The binder, a nanobody, covers a patch of strands on an AraC family transcriptional regulator, where exposed leucines lie beside charged side chains and flanking loops. All structures and binding effects described here are computed predictions rather than measurements.

Target: MPSPHTLLLQQPGPRPAFYRVAEHLWGAGCNVDSDGDSRTADDDQWTELTLILRNSSQQRLDIEPLSLAPLVLLIRASQADLGQKAAQFIQSVAGGTLQAPIKDR

Starting binder: EVQLVESGGGLVKPGGSLRLSCAASGFTISDYDKFWFRQAPGKEREFVSAIFTDGERLYADSVKGRFTISRDNAKNSLYLQMNSLRAEDTAVYYCVTSSSSGRRKLTYWGQGTLVTVSS

Predicted complex (target, then binder):
């Protein structure tokens, strides 16, 4: 199994609603499974989010907190471009400092 | 019971080098993502570096090219080589490990080791 690609977002403010993340990645009307700690569709305080594109079991995004105070999110994706796209969108709405991996050579 | 114990901090002049170590017990670090964080006086804790279970590494922009994260799975240890140290690197450095287990996050923090960069 390929290893997930991980990015780190430090100290974001209020996050975009989870469905906006899905729409950014795969377009309006995309058929996704979602999970996480959002309490309502418009929750901007979530710290956990899983998105899996239906009909493509290999397109998966997982977000979880490494720390809550300060908030630091780990953003893991099945593909590097998926993770980057999600992380950049979330940063554009919520702010924060995005860190991308440097591979050991 | 899980422990992370940092060592190797101290006083060093600008331009100098230090190597931090973190010894883990009670769990196997190869199964965890591994991080260094730091906290300068009067500031929030901030990310310094990571090495993930697949060997991918991350560095904060402020330390890229100067710091190198590494691990030794046989010794159950994590390291941070810090070169070309600057006064702004003065902080308590924390060893941190994290994994996901289903929907739960298991994150452990060490006690910290003080690094002071001063003339």
């Amino acid at each position: 199994m390929p290893s997930p690609h991980t990015l780190l977002l430090q100290q974001p403010g209020p996050r975009p609603a989870f469905y906006r993340v899905a729409e950014h990645l795969w377009g309006a009307g995309c058929n996704v499974d979602s999970d996480g700690d959002s309490r309502t569709a418009d929750d901007d305080q979530w710290t956990e989010l899983t998105l899996i594109l239906r009909n493509s079991s290999q397109q998966r995004l997982d977000i979880e907190p490494l720390s809550l105070a300060p908030l630091v999110l780990l953003i893991r994706a099945s593909q590097a471009d998926l993770g980057q796209k999600a992380a950049q969108f979330i940063q554009s709405v919520a702010g924060g400092t995005l860190q991308a991996p440097i591979k050991d050579r | 019971e899980v422990q992370l114990v940092e060592s190797g901090g101290g006083l060093v002049k600008p331009g100098g080098s230090l190597r931090l170590s973190c010894a883990a017990s009670g769990f196997t670090i190869s199964d965890y993502d591994k991080f260094w964080f730091r906290q300068a006086p009067g500031k929030e804790r901030e990310f310094v570096s990571a090495i993930f279970t697949d060997g991918e590494r991350l560095y904060a922009d402020s330390v890229k090219g100067r710091f190198t994260i590494s691990r030794d799975n046989a010794k159950n240890s994590l390291y941070l080589q810090m070169n070309s140290l600057r006064a702004e690197d003065t902080a308590v450095y924390y060893c941190v490990t994290s994994s996901s287990s289903g929907r739960r996050k298991l994150t452990y923090w060490g006690q910290g080791t003080l690094v002071t960069v001063s003339s």

Numbering is sequential along each chain, not by an antibody scheme. Residues are the binder's unless marked as the target's. Each variant is built on and compared with the current lead, initially the starting binder.

## Variant 1

Q: In CDR3, R103 has no steady partner and T107 grazes target L66. Do R to N at position 103 and T to F at position 107 enhance predicted binding?

A: No, they reduce predicted binding. The variant cannot be placed reliably on the target, so contacts offer no explanation.

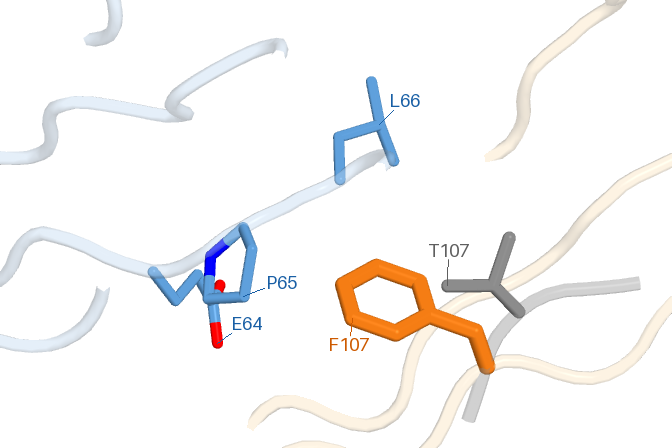
T to F at position 107, with the old side chain gray, the new one orange, and target E64, P65 and L66 blue. Only one of the repeated predictions is pictured each time, with dashes for its possible hydrogen bonds; some don't hold up in repeat predictions, and the text doesn't count them.

## Variant 2

Q: L58 in CDR2 rests on target Q99, A100 and P101, while S99 in CDR3 has no steady contact. Would L to M at position 58 and S to P at position 99 make binding worse or better?

A: Far better, by prediction, and this becomes the current lead. M58 also reaches target L7 and L8, and the backbones of P99 and S100 hydrogen-bond to target R76, although K64 leaves target I102. Methionine's reach and proline's stiffening of the loop may both help.

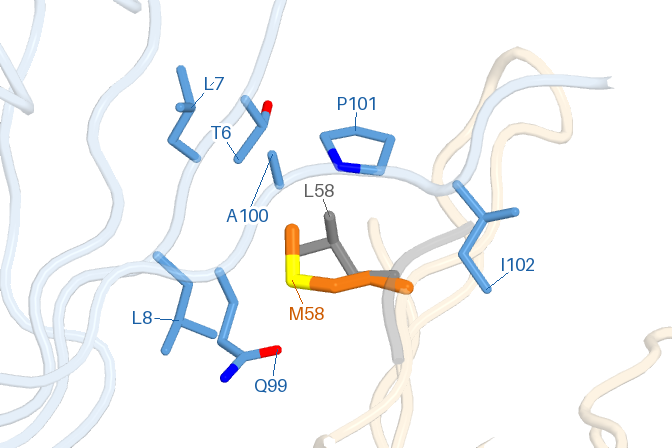
L to M at position 58, near target L7, L8 and Q99 through I102.

## Variant 3

Q: In CDR3, S98 grazes target L66 and L74, and G102 grazes target E64 and R76. Do S to P at position 98 and G to P at position 102 strengthen the hold?

A: No, predicted binding gets weaker. Some packing appears elsewhere, but S100 loses its bond to target R76 and M58 leaves target L7. Extra prolines may overconstrain the loop.

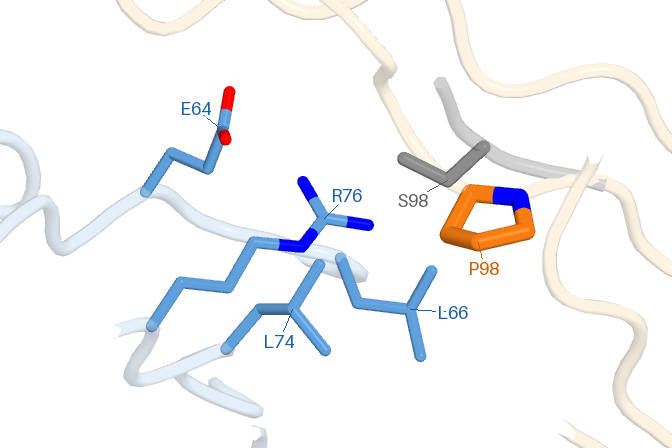
S to P at position 98, near target L66, L74 and R76.

## Variant 4

Q: F35 in CDR1 lies against target L8, L66 and L74, and the S100 backbone bonds to target R76. F to Y at position 35 and S to I at position 100 would impair recognition. True?

A: True, predicted recognition is impaired. Y35 loses target L8, and both backbone bonds to target R76 disappear. A hydroxyl may fit poorly among leucines, though I100 could also be responsible.

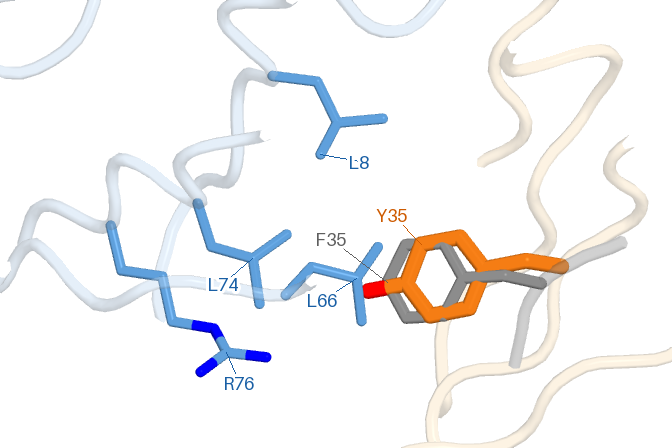
F to Y at position 35, near target L8, L66 and L74.

## Variant 5

Q: F52 in CDR2 contacts target T6, and R104 in CDR3 contacts target P65 and L68. Do F to E at position 52 and R to N at position 104 enhance binding?

A: No, they greatly reduce predicted binding. E52 still meets target T6, but N104 only brushes target E64, and E56 loses its salt bridge to target K103. Partly burying a charge and shortening side chain 104 may both cost.

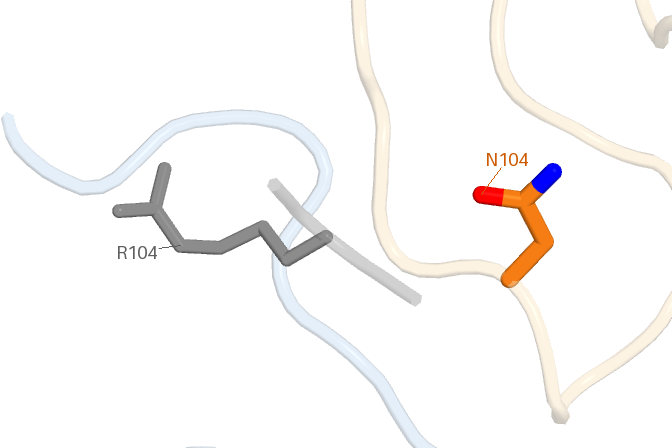
R to N at position 104, with the old binder overlaid on the new pose and no target residue near enough to draw.

## Variant 6

Q: T53 grazes target S3, R57 pairs backbones with target I102, M58 spans target L7, L8 and Q99 through P101, and R103 grazes target E64. Would T to G at position 53, R to K at position 57, M to T at position 58 and R to P at position 103 make binding worse or better?

A: Far worse, as modelled. K57 keeps the backbone bond and adds a salt bridge to target D104. T58 trades broad packing for a hydrogen bond to the backbone of target A100, probably a poor exchange.

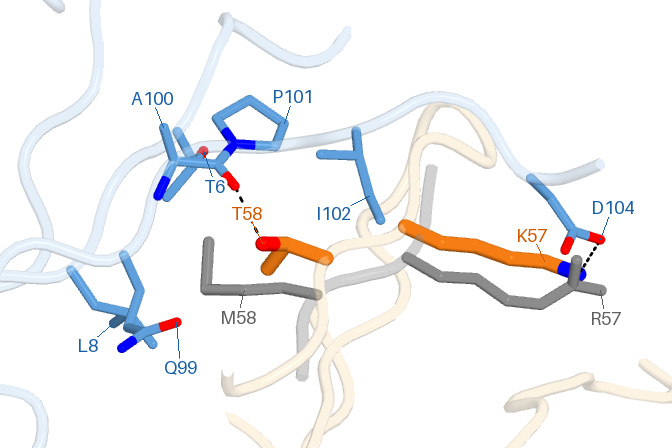
M to T at position 58 and R to K at position 57, near target A100, I102 and D104.

## Variant 7

Q: M58 bridges target L7, L8 and Q99 through P101, R104 meets target P65 and L68, and T53 and T107 graze target S3 and L66, respectively. Do T to Q at position 53, M to W at position 58, R to F at position 104 and T to M at position 107 strengthen the hold?

A: No, predicted binding gets much weaker. No trustworthy placement emerges, so crowding by the bulkier side chains is only a guess.

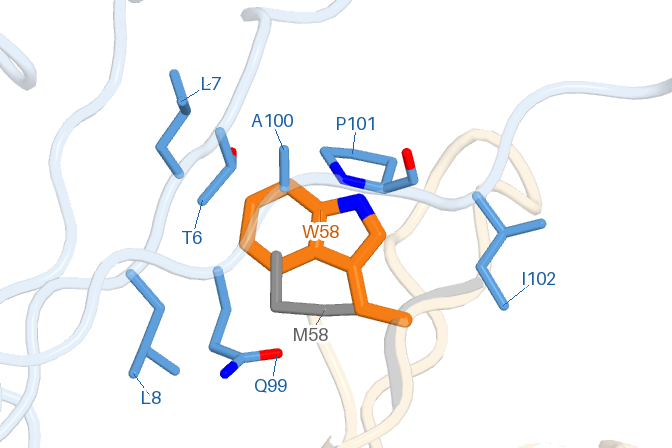
M to W at position 58, overlaid on the earlier pose near target L7, L8 and P101.

## Variant 8

Q: F52 rests on target T6, T53 grazes target S3, S98 grazes target L66 and L74, and P99 bonds to target R76. F to H at position 52, T to L at position 53, S to D at position 98 and P to Q at position 99 would impair recognition. True?

A: True, modelled recognition suffers. D98 forms a salt bridge with target R76 but sits near the negative target E64, and both backbone bonds to target R76 vanish. Repulsion and a looser loop may outweigh the bridge.

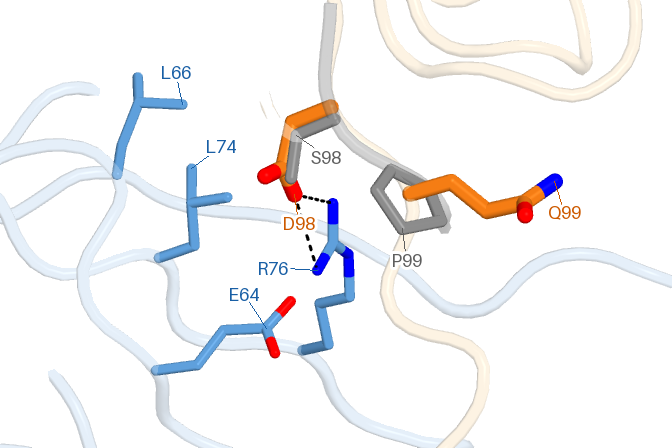
S to D at position 98 and P to Q at position 99, near target E64 and R76.

## Variant 9

Q: V96 and S98 skim the target's leucines, S100 bonds to target R76, and R104 meets target P65 and L68. Do V to P at position 96, S to P at position 98, S to G at position 100 and R to K at position 104 enhance binding?

A: No, they reduce computed binding. None of the new residues holds a steady contact, and P99 loses its bond to target R76, suggesting a reshaped CDR3.

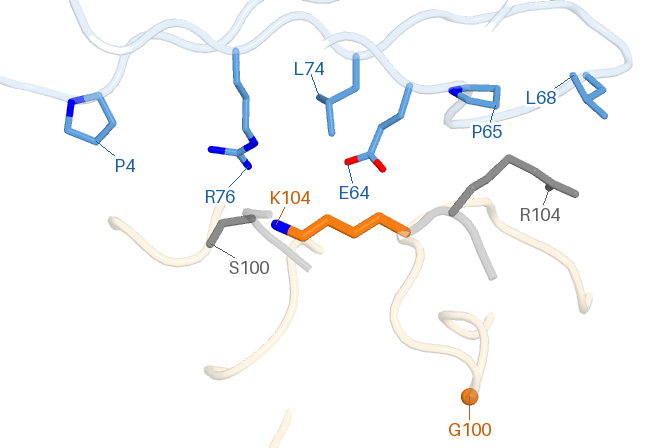
R to K at position 104 and S to G at position 100, near target P65, L68 and R76.

## Variant 10

Q: F52 lies against target T6, and T107 just reaches target L66. Would F to L at position 52 and T to P at position 107 make binding worse or better?

A: Better, by prediction, and this becomes the current lead. L52 keeps target T6, P107 settles against target L66, and M58 swaps target L8 for target T6. Proline's compact, nonpolar ring plausibly suits the leucine, though neither edit is tested alone.

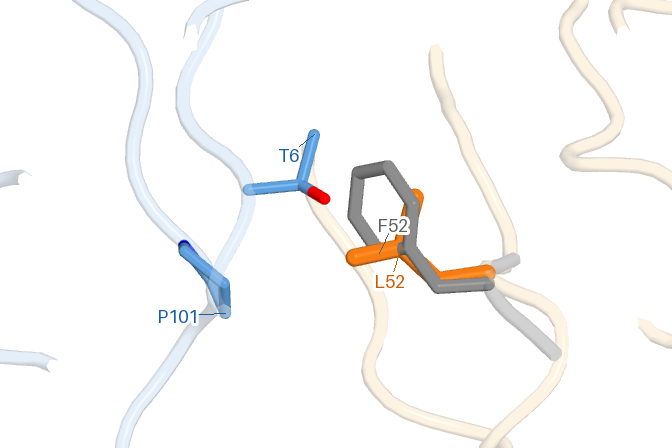
F to L at position 52, near target T6 and P101.

## Variant 11

Q: D33 in CDR1 forms a salt bridge with target R76, while L52, E56 and Y59 contact target T6, P101 and I102, respectively. Do D to R at position 33, L to T at position 52, E to D at position 56 and Y to F at position 59 strengthen the hold?

A: No, predicted binding gets far weaker. R33 pairs with target E64 but brings positive charge beside target R76, which loses its bond to P99. D56 loses steady contact, while T52 and F59 retain theirs. Charge repulsion is a likely contributor.

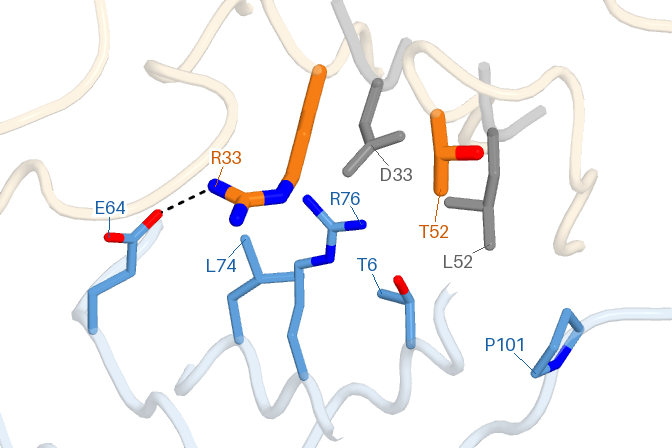
D to R at position 33 and L to T at position 52, near target T6, E64 and R76.

## Variant 12

Q: F35 covers target L8, L66 and L74, L52 meets target T6, S100 now grazes target P4 and R76, and P107 meets target L66. F to P at position 35, L to F at position 52, S to D at position 100 and P to L at position 107 would impair recognition. True?

A: True, predicted recognition is severely impaired. The binder shifts, P35 retains only target L66, and D33 ends up near the like-charged target E64. F52 reaches target L74, but probably cannot replace the ring lost at position 35.

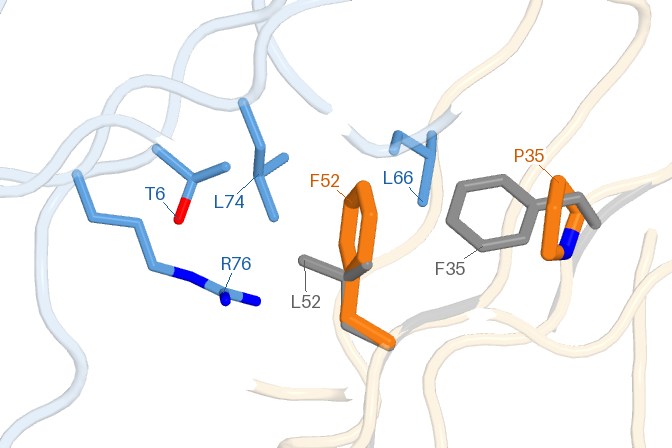
L to F at position 52 and F to P at position 35, near target T6, L66 and L74, with the old binder overlaid on the new pose.

## Variant 13

Q: D33 pairs with target R76, L52 meets target T6, M58 spans target T6, L7, Q99 and P101, and R104 now meets target E48. Do D to Q at position 33, L to H at position 52, M to L at position 58 and R to N at position 104 enhance binding?

A: No, they sharply reduce predicted binding. Removing the charge that pairs with target R76 may matter, but the placement is too uncertain to tell.

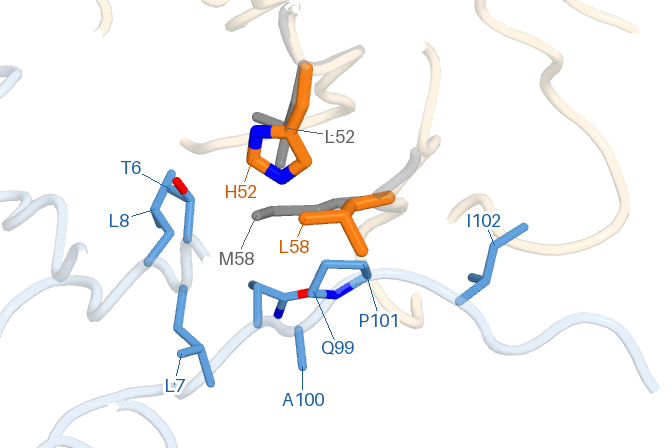
M to L at position 58 and L to H at position 52, overlaid on the earlier pose near target T6, L7 and P101.

## Variant 14

Q: Y59 rests on target I102, and S101 has no steady partner. Would Y to W at position 59 and S to K at position 101 make binding worse or better?

A: Neither, as modelled, so the current lead stays. W59 keeps target I102, and K101 hydrogen-bonds to the backbone of target M1. Another aromatic seems acceptable, and a bond to a possibly mobile chain end may add little.

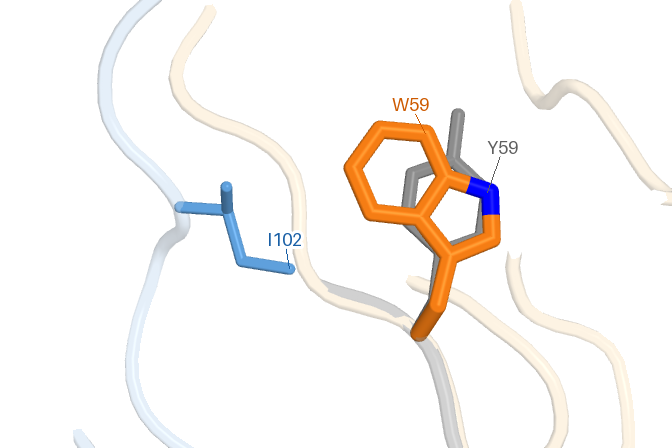
Y to W at position 59, beside target I102.

## Variant 15

Q: T53 and S101 lack steady contacts, R57 pairs backbones with target I102, and S100 grazes target P4 and R76. Do T to D at position 53, R to M at position 57, S to V at position 100 and S to G at position 101 strengthen the hold?

A: Yes, predicted binding strengthens, making this the current lead. D53 hydrogen-bonds to target S3, V100 lies against target P4, and M57 preserves the backbone pairing. D54 and V96 also gain packing against target S3 and L66, respectively. A firmer grip on the target's N-terminal loop may explain the gain.

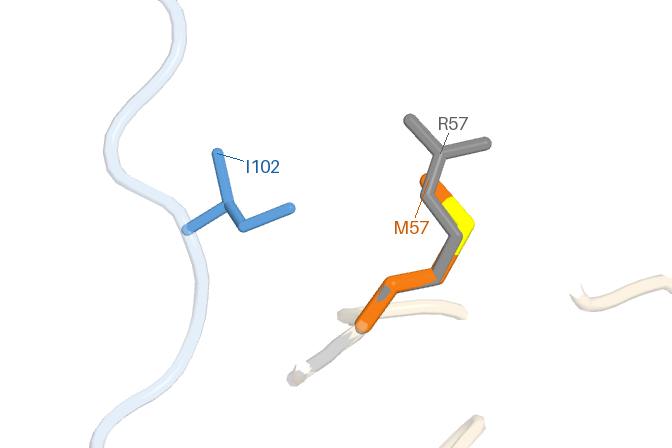
R to M at position 57, beside target I102.

## Variant 16

Q: D54 meets target S3, E56 meets target P101, and both S98 and P99 now hydrogen-bond to target R76. D to G at position 54, E to D at position 56, S to P at position 98 and P to I at position 99 would impair recognition. True?

A: True, predicted recognition falls steeply. Both bonds disappear, G54 leaves target S3, and V100 leaves target P4. Proline lacks serine's hydroxyl, and moving the rigid residue by one position probably distorts CDR3.

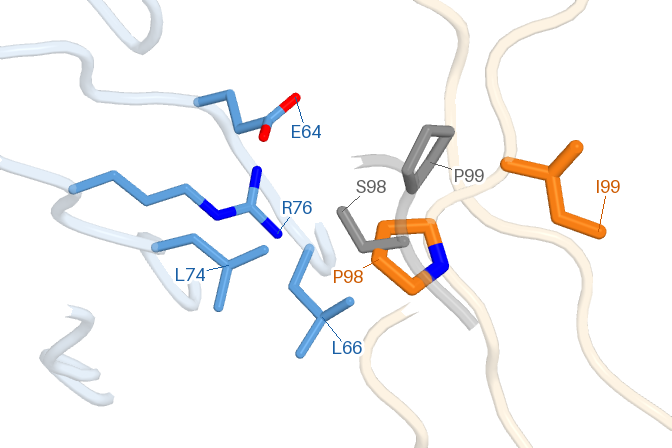
S to P at position 98 and P to I at position 99, near target L74 and R76.

## Variant 17

Q: D53 bonds to target S3, while L52, Y59 and R104 contact target T6, I102 and E48, respectively. Do L to Y at position 52, D to S at position 53, Y to M at position 59 and R to T at position 104 enhance binding?

A: No, they greatly reduce computed binding. Y52 and M59 keep their partners, but S53 and T104 do not. M58 leaves target T6 and L7 for target L8, and framework E44 loses its hydrogen bond to target Q11. These scattered losses probably add up.

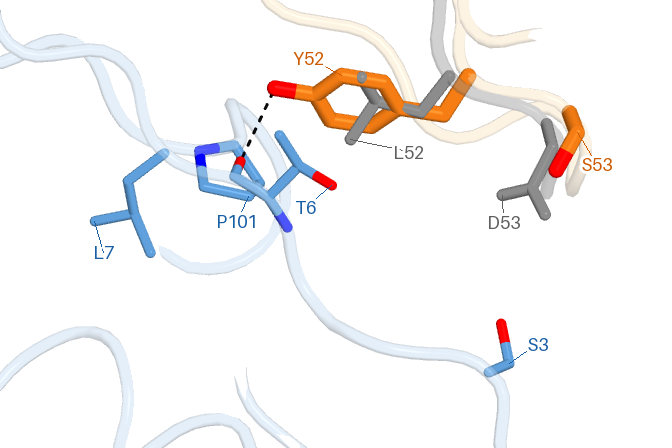
L to Y at position 52 and D to S at position 53, near target S3 and T6.

## Variant 18

Q: Y59 lies against target I102, and P107 against target L66. Would Y to K at position 59 and P to Y at position 107 make binding worse or better?

A: Far worse, by prediction. Both contacts persist and Y107 adds target P65, while E44 loses its bond to target Q11. The contacts do not readily explain so large a drop.

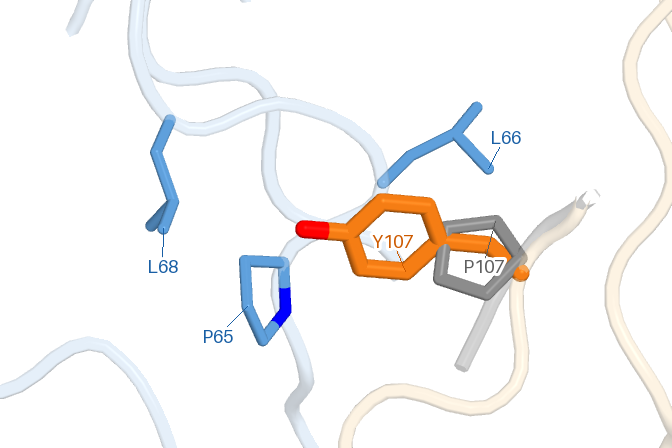
P to Y at position 107, near target P65, L66 and L68.

## What the predictions favor

The best design is variant 15, which also carries the edits of variants 2 and 10 and is predicted to bind far better than the start.

Final binder: EVQLVESGGGLVKPGGSLRLSCAASGFTISDYDKFWFRQAPGKEREFVSAILDDGEMMYADSVKGRFTISRDNAKNSLYLQMNSLRAEDTAVYYCVTSPVGGRRKLPYWGQGTLVTVSS

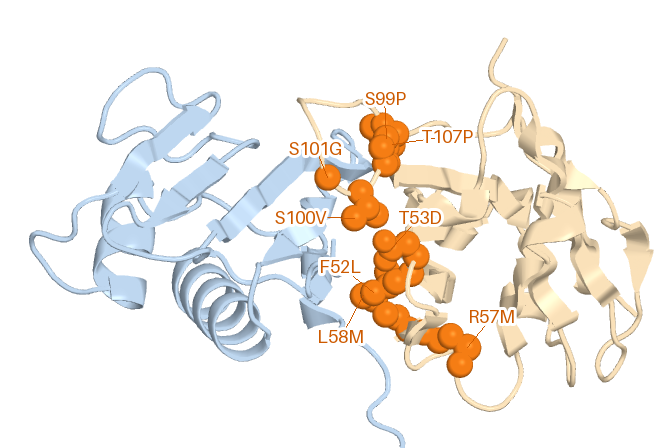
The whole final complex, with the target pale blue, the binder pale orange, and side chains that differ from the start as orange spheres.

The predictions favor nonpolar cover for target L8, L66, V72 and L74, supplied by F35, framework F37 and F47, V96 and a compact P107. Beside that patch, target R76 takes a negative charge from D33 and hydrogen bonds from S98 and the backbone of P99.

In CDR2, they favor leucine at position 52 against target T6, a long, flexible methionine at 58, and an aromatic at 59 against target I102, which position 57 grips through its backbone. At the edges, polar D53 and E44 bond to target S3 and Q11, and nonpolar V100 covers target P4.

Because the edits come in groups, individual preferences remain inferences. With that caution, the predictions argue against removing the acid at position 33, replacing F35, putting proline at 98, removing it from 99 or 107, and shortening or bulking up M58.